The target is an ArsR family transcriptional regulator from Alphaproteobacteria.

Target sequence: MTDLLNTRMLPGVRWEILRTLHVGGHLGATEAMCQQVVNAAFVGVTAETLRNQFDYLEKRKLIEVQRSELDPWRATLSRHGTDLVEYRVDCEPGIARPALQG

Starting binder: SEFREFLRRLRRAYREGKISKREFAEEFFRFLRRQGVLSEEDIRELERKFEKYEDSDPRYLERLVLHYKAFFEEEEARQ

Every structure and change in binding here is a computed prediction, and none has been measured.

What happens when p.Asp57Tyr and p.Arg59His go into the binder together? Asp57, in a loop, forms a salt bridge with target Arg19, and Arg59, on helix 4, forms one with target Glu16. Predicted binding is much weaker. Tyr57 lies against the target's Trp15, Arg19, Val85 and Tyr87, while His59 finds no stable partner. The added surface apparently cannot replace the charge pairs.

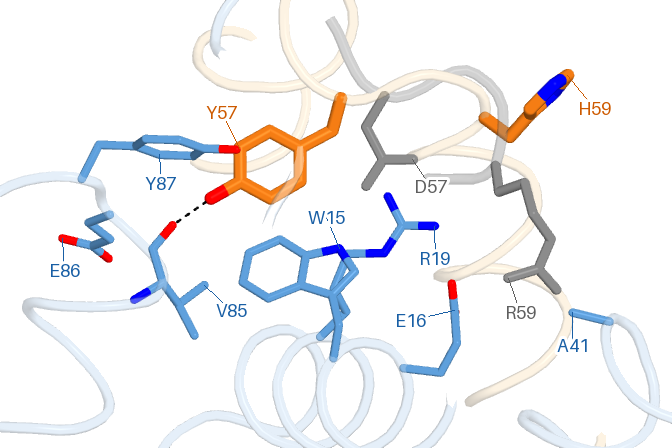
Mutations p.Asp57Tyr and p.Arg59His near target Glu16, Arg19 and Val85, with old side chains gray, new ones orange and target residues blue. Dashes in these pictures mark polar contacts in a single prediction; only those that persist from model to model count as bonds in the text.

What if p.Asp57Tyr is paired with p.Ala70Leu instead? Alongside the bridging Asp57, this changes a helix 4 alanine that rests on target Met33. The result is a large predicted loss. Tyr57 reaches target Trp15 and Val85, and Leu70 touches Met33 and Gln36, but the bridges from binder positions 57 and 59 both vanish again, a plausible shared cause.

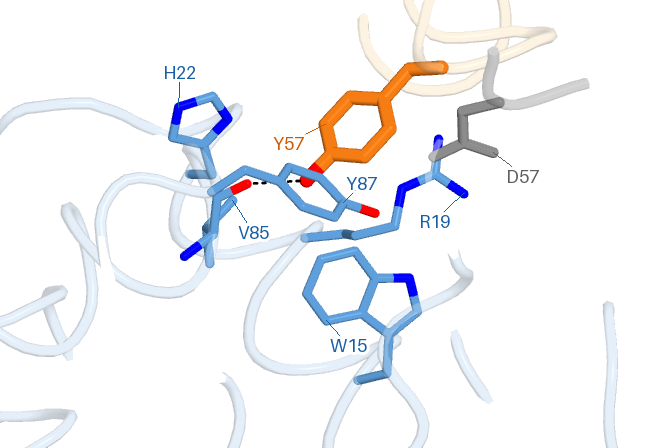
Mutation p.Asp57Tyr beside target Trp15, Arg19 and Val85.

How does p.Arg59Met fare alone? It removes a positive charge facing target Glu16, and the design is predicted to bind worse. Met59 makes no lasting contact. Methionine is long and flexible like arginine, so the missing charge is the likely problem.

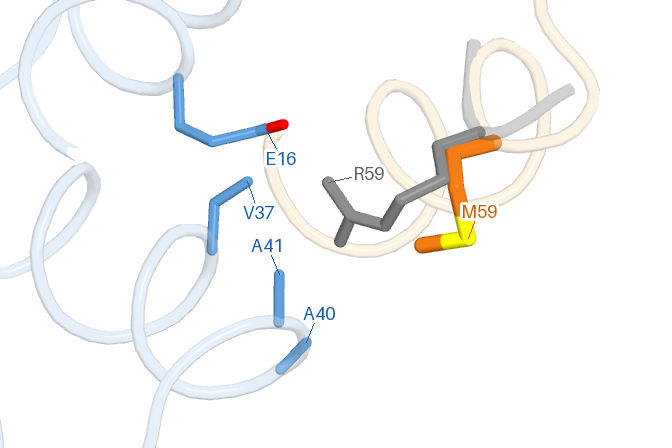
Mutation p.Arg59Met near target Glu16 and Val37.

What do p.Asp57Ala and p.Glu74Ala do? Asp57 pairs with target Arg19, while the binder's Glu74, on helix 4, hydrogen-bonds to target Thr30 and leans on Met33. Predicted binding falls sharply. The binder can no longer be placed reliably, so there are no new contacts to interpret, and neither mutation can be singled out.

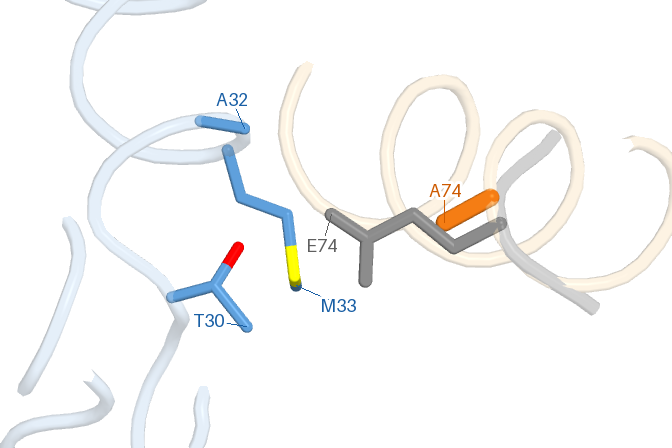
Mutation p.Glu74Ala near target Thr30 and Met33.

What about reversing charges on helix 4 with p.Lys69Glu and p.Glu73Arg? Lys69 only grazes target Gln36, and Glu73 hydrogen-bonds to it. This step brings a predicted gain, and the pair becomes part of the current lead. Glu69 and Arg73 keep those same roles, while the binder's Tyr60 gains a hydrogen bond to target His22 and Phe71 meets target Leu27. The helix may sit better, though the mutated residues' own contacts do not explain why.

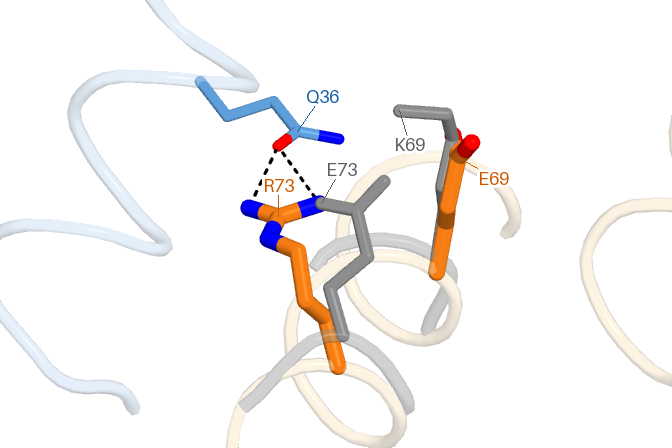
Mutations p.Lys69Glu and p.Glu73Arg beside target Gln36.

How does the interface take p.Tyr68Trp? Tyr68, on helix 4, rests against target Val23 and hydrogen-bonds to its backbone. The mutant is predicted to bind better and becomes the current lead. Trp68 keeps the bond and spreads onto target Gly24 and Leu27, and the binder's Leu38 now meets Leu27 too. Tryptophan probably suits this spot because it offers a broad ring and still donates a hydrogen bond.

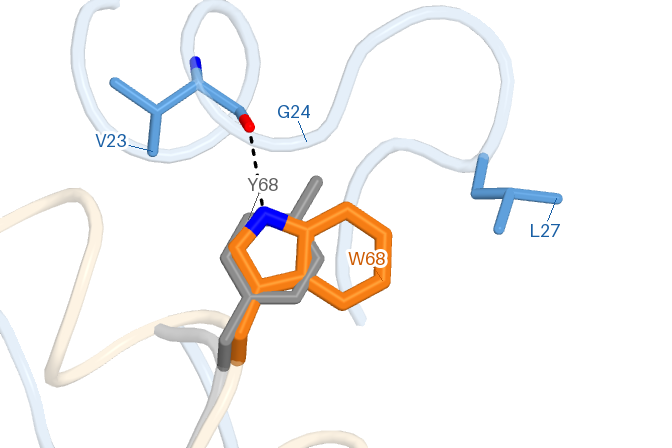
Mutation p.Tyr68Trp with target Val23, Gly24 and Leu27.

What follows from p.Asp42Glu with p.Tyr60Ala? Asp42, on helix 3, hydrogen-bonds to target His26. Tyr60, on helix 4, covers target Arg19 and Val23 and bonds to His22. The design is predicted to bind far worse. Glu42 keeps its bond, but Ala60 loses touch, and the binder's Lys49 and Tyr53 let go of His22. The missing ring is the likelier cause, although the pair is not separated.

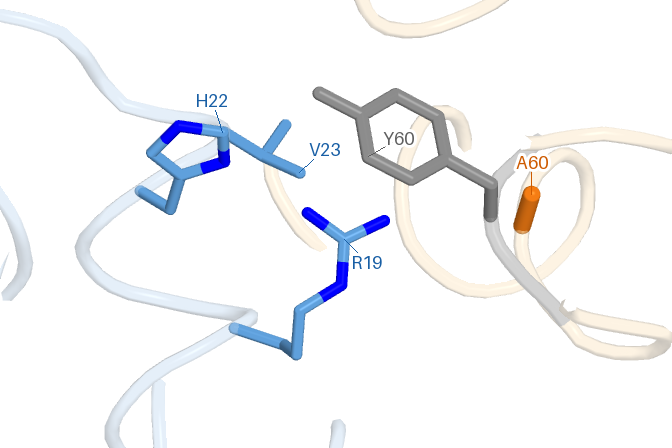
Mutation p.Tyr60Ala near target Arg19, His22 and Val23.

What does p.Trp68Phe change? Trp68 bonds to the backbone of target Val23 and covers Gly24 and Leu27. A large predicted loss follows. Phe68 merely brushes Val23, and binder Leu38 leaves Leu27. Phenylalanine is smaller and lacks the donor that tyrosine and tryptophan share, suggesting that an aromatic ring alone is insufficient.

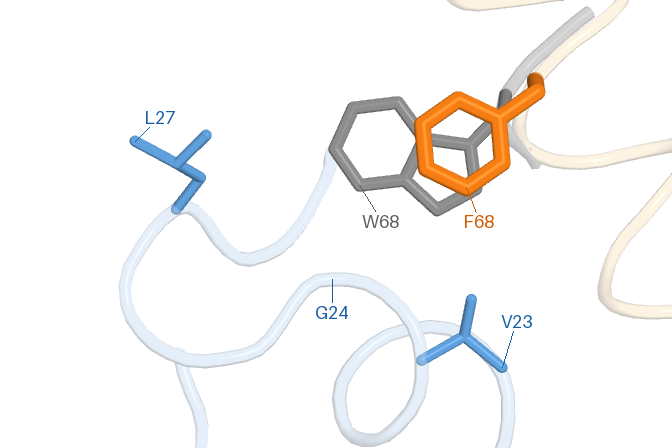
Mutation p.Trp68Phe with target Val23, Gly24 and Leu27.

What does p.Arg59His do by itself? In the current lead, Arg59 bridges to target Glu16 and touches Ala41. Predicted binding is much weaker. His59 holds neither contact, probably because histidine is shorter and mostly uncharged at neutral pH.

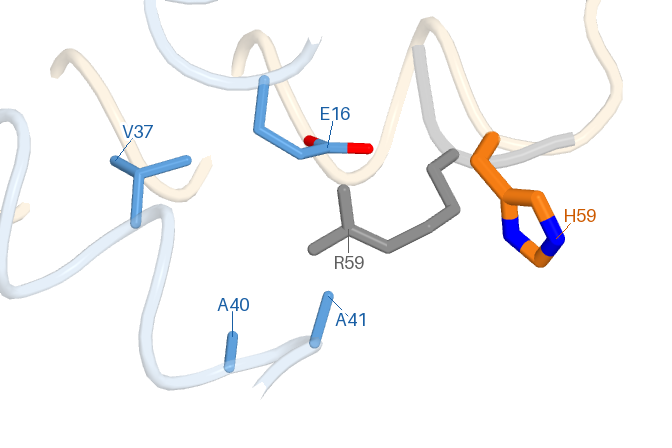
Mutation p.Arg59His near target Glu16 and Ala41.

What comes of p.Ala70Gly? It removes the methyl group resting on target Met33. Predicted binding is about the same, so the current lead stays. Gly70 only skims target Met33 and Gln36, suggesting that this small contact contributes little.

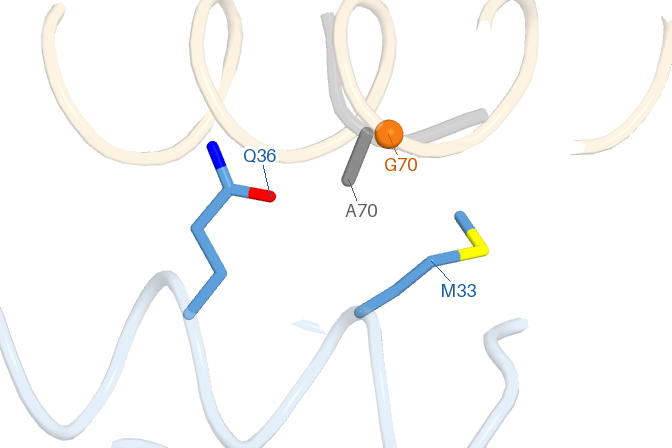
Mutation p.Ala70Gly beside target Met33 and Gln36.

How do p.Leu38Phe and p.Glu74Ser combine? The binder's loop residue Leu38 touches target Leu27, and its Glu74 engages target Thr30 and Met33. Together they give a large predicted loss. Neither replacement keeps a stable contact, and Trp68 loses its bond to target Val23. Serine may be too short and phenylalanine awkwardly shaped, but their effects cannot be told apart.

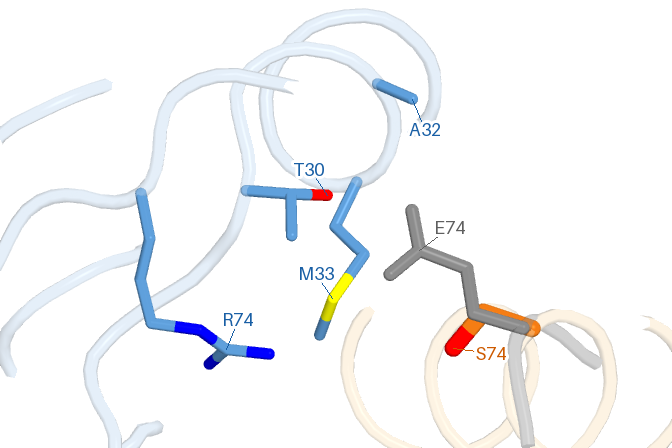
Mutation p.Glu74Ser near target Thr30 and Met33.

What happens with p.His67Tyr and p.Phe71Tyr on helix 4? His67 contacts target Val23, Gly24 and Met33 and bonds to the Gly28 backbone, while Phe71 touches target Leu27 and Met33. Predicted binding is stronger, and both mutations join the current lead. Tyr67 preserves the histidine's contacts and Tyr71 keeps only Met33, while Trp68 loses its backbone bond. The larger ring at 67 might fill the space better, but the contacts offer no clear explanation.

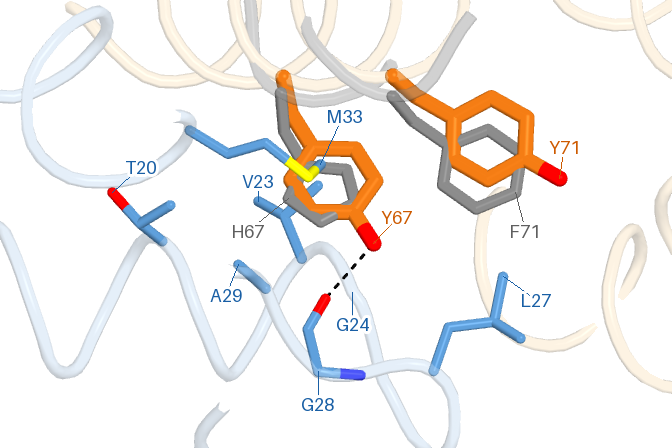
Mutations p.His67Tyr and p.Phe71Tyr around target Val23, Gly28 and Met33.

Where does p.Tyr60Trp take the design? By now, Tyr60 sits only loosely against target Arg19, His22 and Val23. Predicted binding hardly moves, and tyrosine stays. Trp60 settles on Val23 as binder Arg63 leaves it, perhaps an even trade.

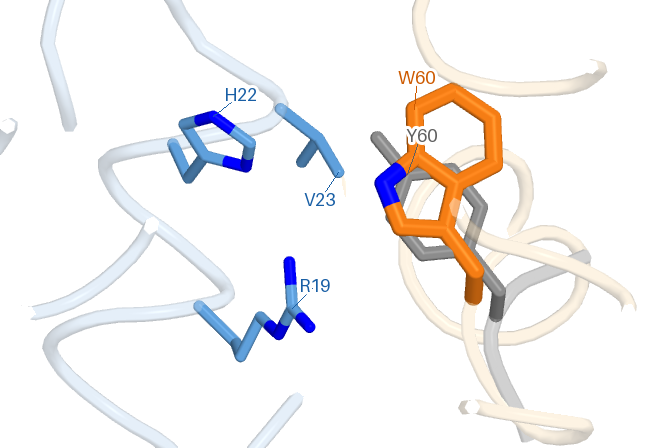
Mutation p.Tyr60Trp near target Arg19, His22 and Val23.

What about p.Arg59Lys with p.Tyr67Met? Arg59 bridges to target Glu16, and Tyr67 covers target Val23, Gly24 and Met33 while bonding to Gly28. There is no clear predicted change, and neither is kept. Lys59 has no stable contact, Met67 lies against target Thr20, Val23 and Met33, and binder Glu74 disengages. New bonds from binder Glu45 to target His26 may compensate. Lysine also preserves the positive charge, which could matter even without a fixed bridge.

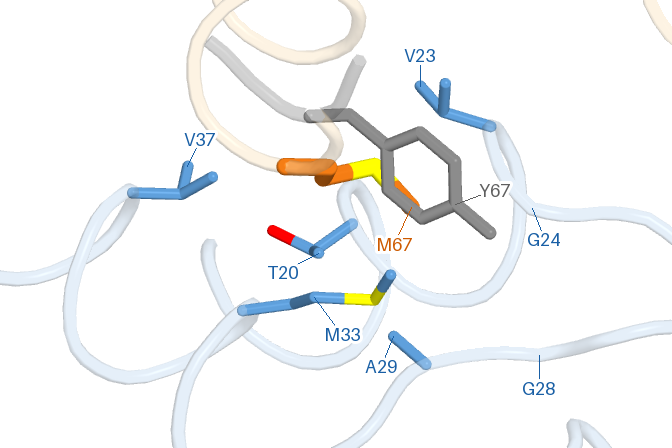
Mutation p.Tyr67Met among target Thr20, Val23 and Met33.

How do p.Asp42Thr and p.Leu64Val fare? Asp42 bonds to target His26, and Leu64, on helix 4, is at the fringe of target Val23. The pair is predicted to bind worse. Val64 gains contact with Val23, but Thr42 scarcely reaches His26. Losing that hydrogen bond, which aspartate and glutamate both make, is a plausible cause.

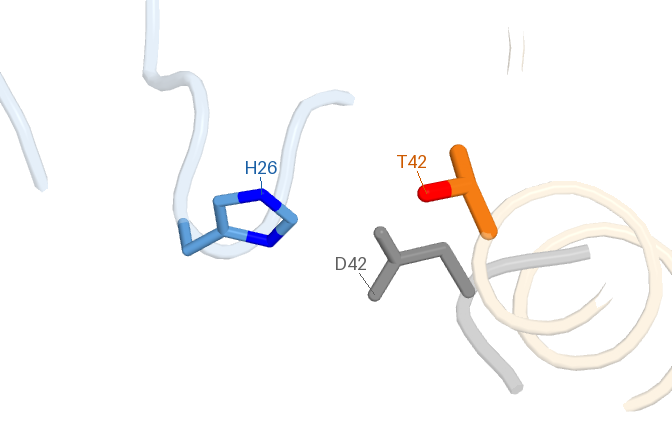
Mutation p.Asp42Thr beside target His26.

What is the effect of p.Arg63Ala and p.Arg73Glu? Arg63, on helix 4, bridges to target Glu16 and touches Val23 and Val37, but also crowds the positively charged Arg19. Arg73 bonds to target Gln36. Predicted binding is essentially unchanged, so the current lead stands. Ala63 touches only Arg19, and Glu73 keeps the Gln36 bond. Relief from repulsion may offset the lost contacts.

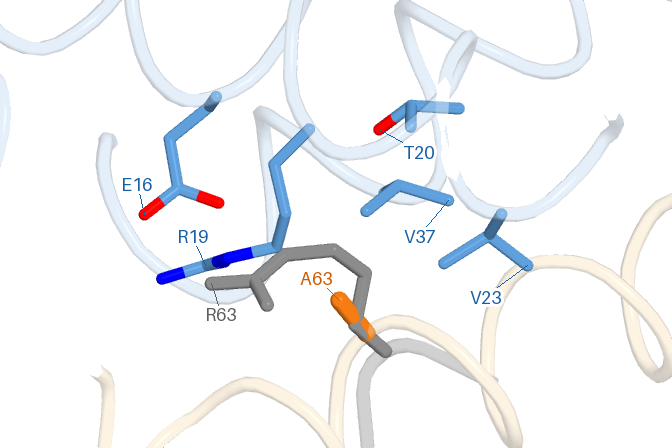
Mutation p.Arg63Ala near target Glu16, Arg19 and Val23.

What does p.Lys49Val do on helix 3? Lys49 lies along target His22 and hydrogen-bonds to its backbone. The outcome is a predicted loss. Val49 barely reaches His22, presumably because its short, nonpolar side chain offers neither lysine's length nor its donor group.

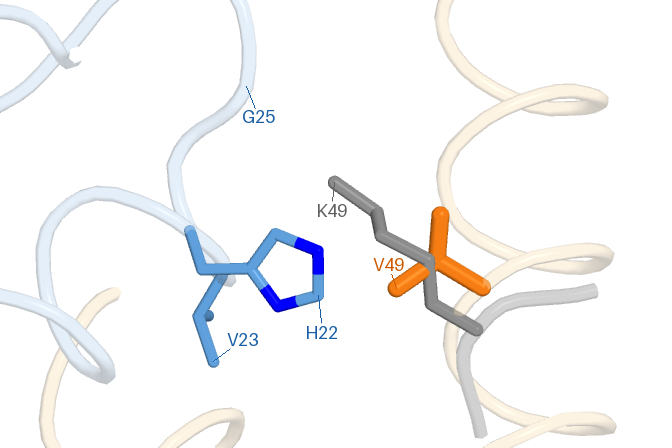
Mutation p.Lys49Val near target His22 and Val23.

The best design overall carries p.His67Tyr, p.Tyr68Trp, p.Lys69Glu, p.Phe71Tyr and p.Glu73Arg, all on helix 4. It has a confidently modelled interface and is predicted to bind far better than the starting binder.

Final binder: SEFREFLRRLRRAYREGKISKREFAEEFFRFLRRQGVLSEEDIRELERKFEKYEDSDPRYLERLVLYWEAYFREEEARQ

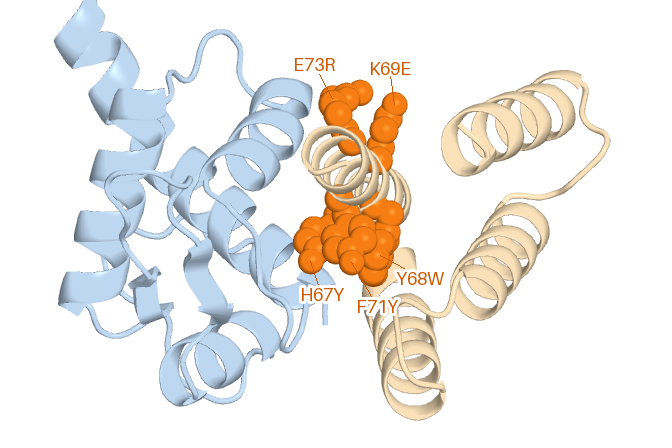
The whole final complex, with the target pale blue, the binder pale orange and side chains that differ from the start as orange spheres.

For this target, the predictions favor large side chains over the patch from Val23 to Met33, with polar partners around it. Binder tyrosines at 67 and 71 cover Met33, though their benefit appears only as a pair. Position 68 prefers tryptophan to tyrosine or phenylalanine, even though its direct contacts fade in the final model. Position 60 accepts either tyrosine or tryptophan.

Around that patch, the predictions favor a positive residue at binder position 59 for target Glu16 and a long donor at 49 for target His22. Paired mutations give more tentative support to Asp57 facing target Arg19, an acid at 42 facing target His26, and Glu74 facing target Thr30. The Glu69 and Arg73 pair is worth keeping, although target Gln36 bonds to either charge at 73. Binder positions 63 and 70 look more forgiving. The changes to avoid are trading salt bridges for bulk at 57 and 59, putting phenylalanine at 68, and shortening the side chains that reach the target's His22.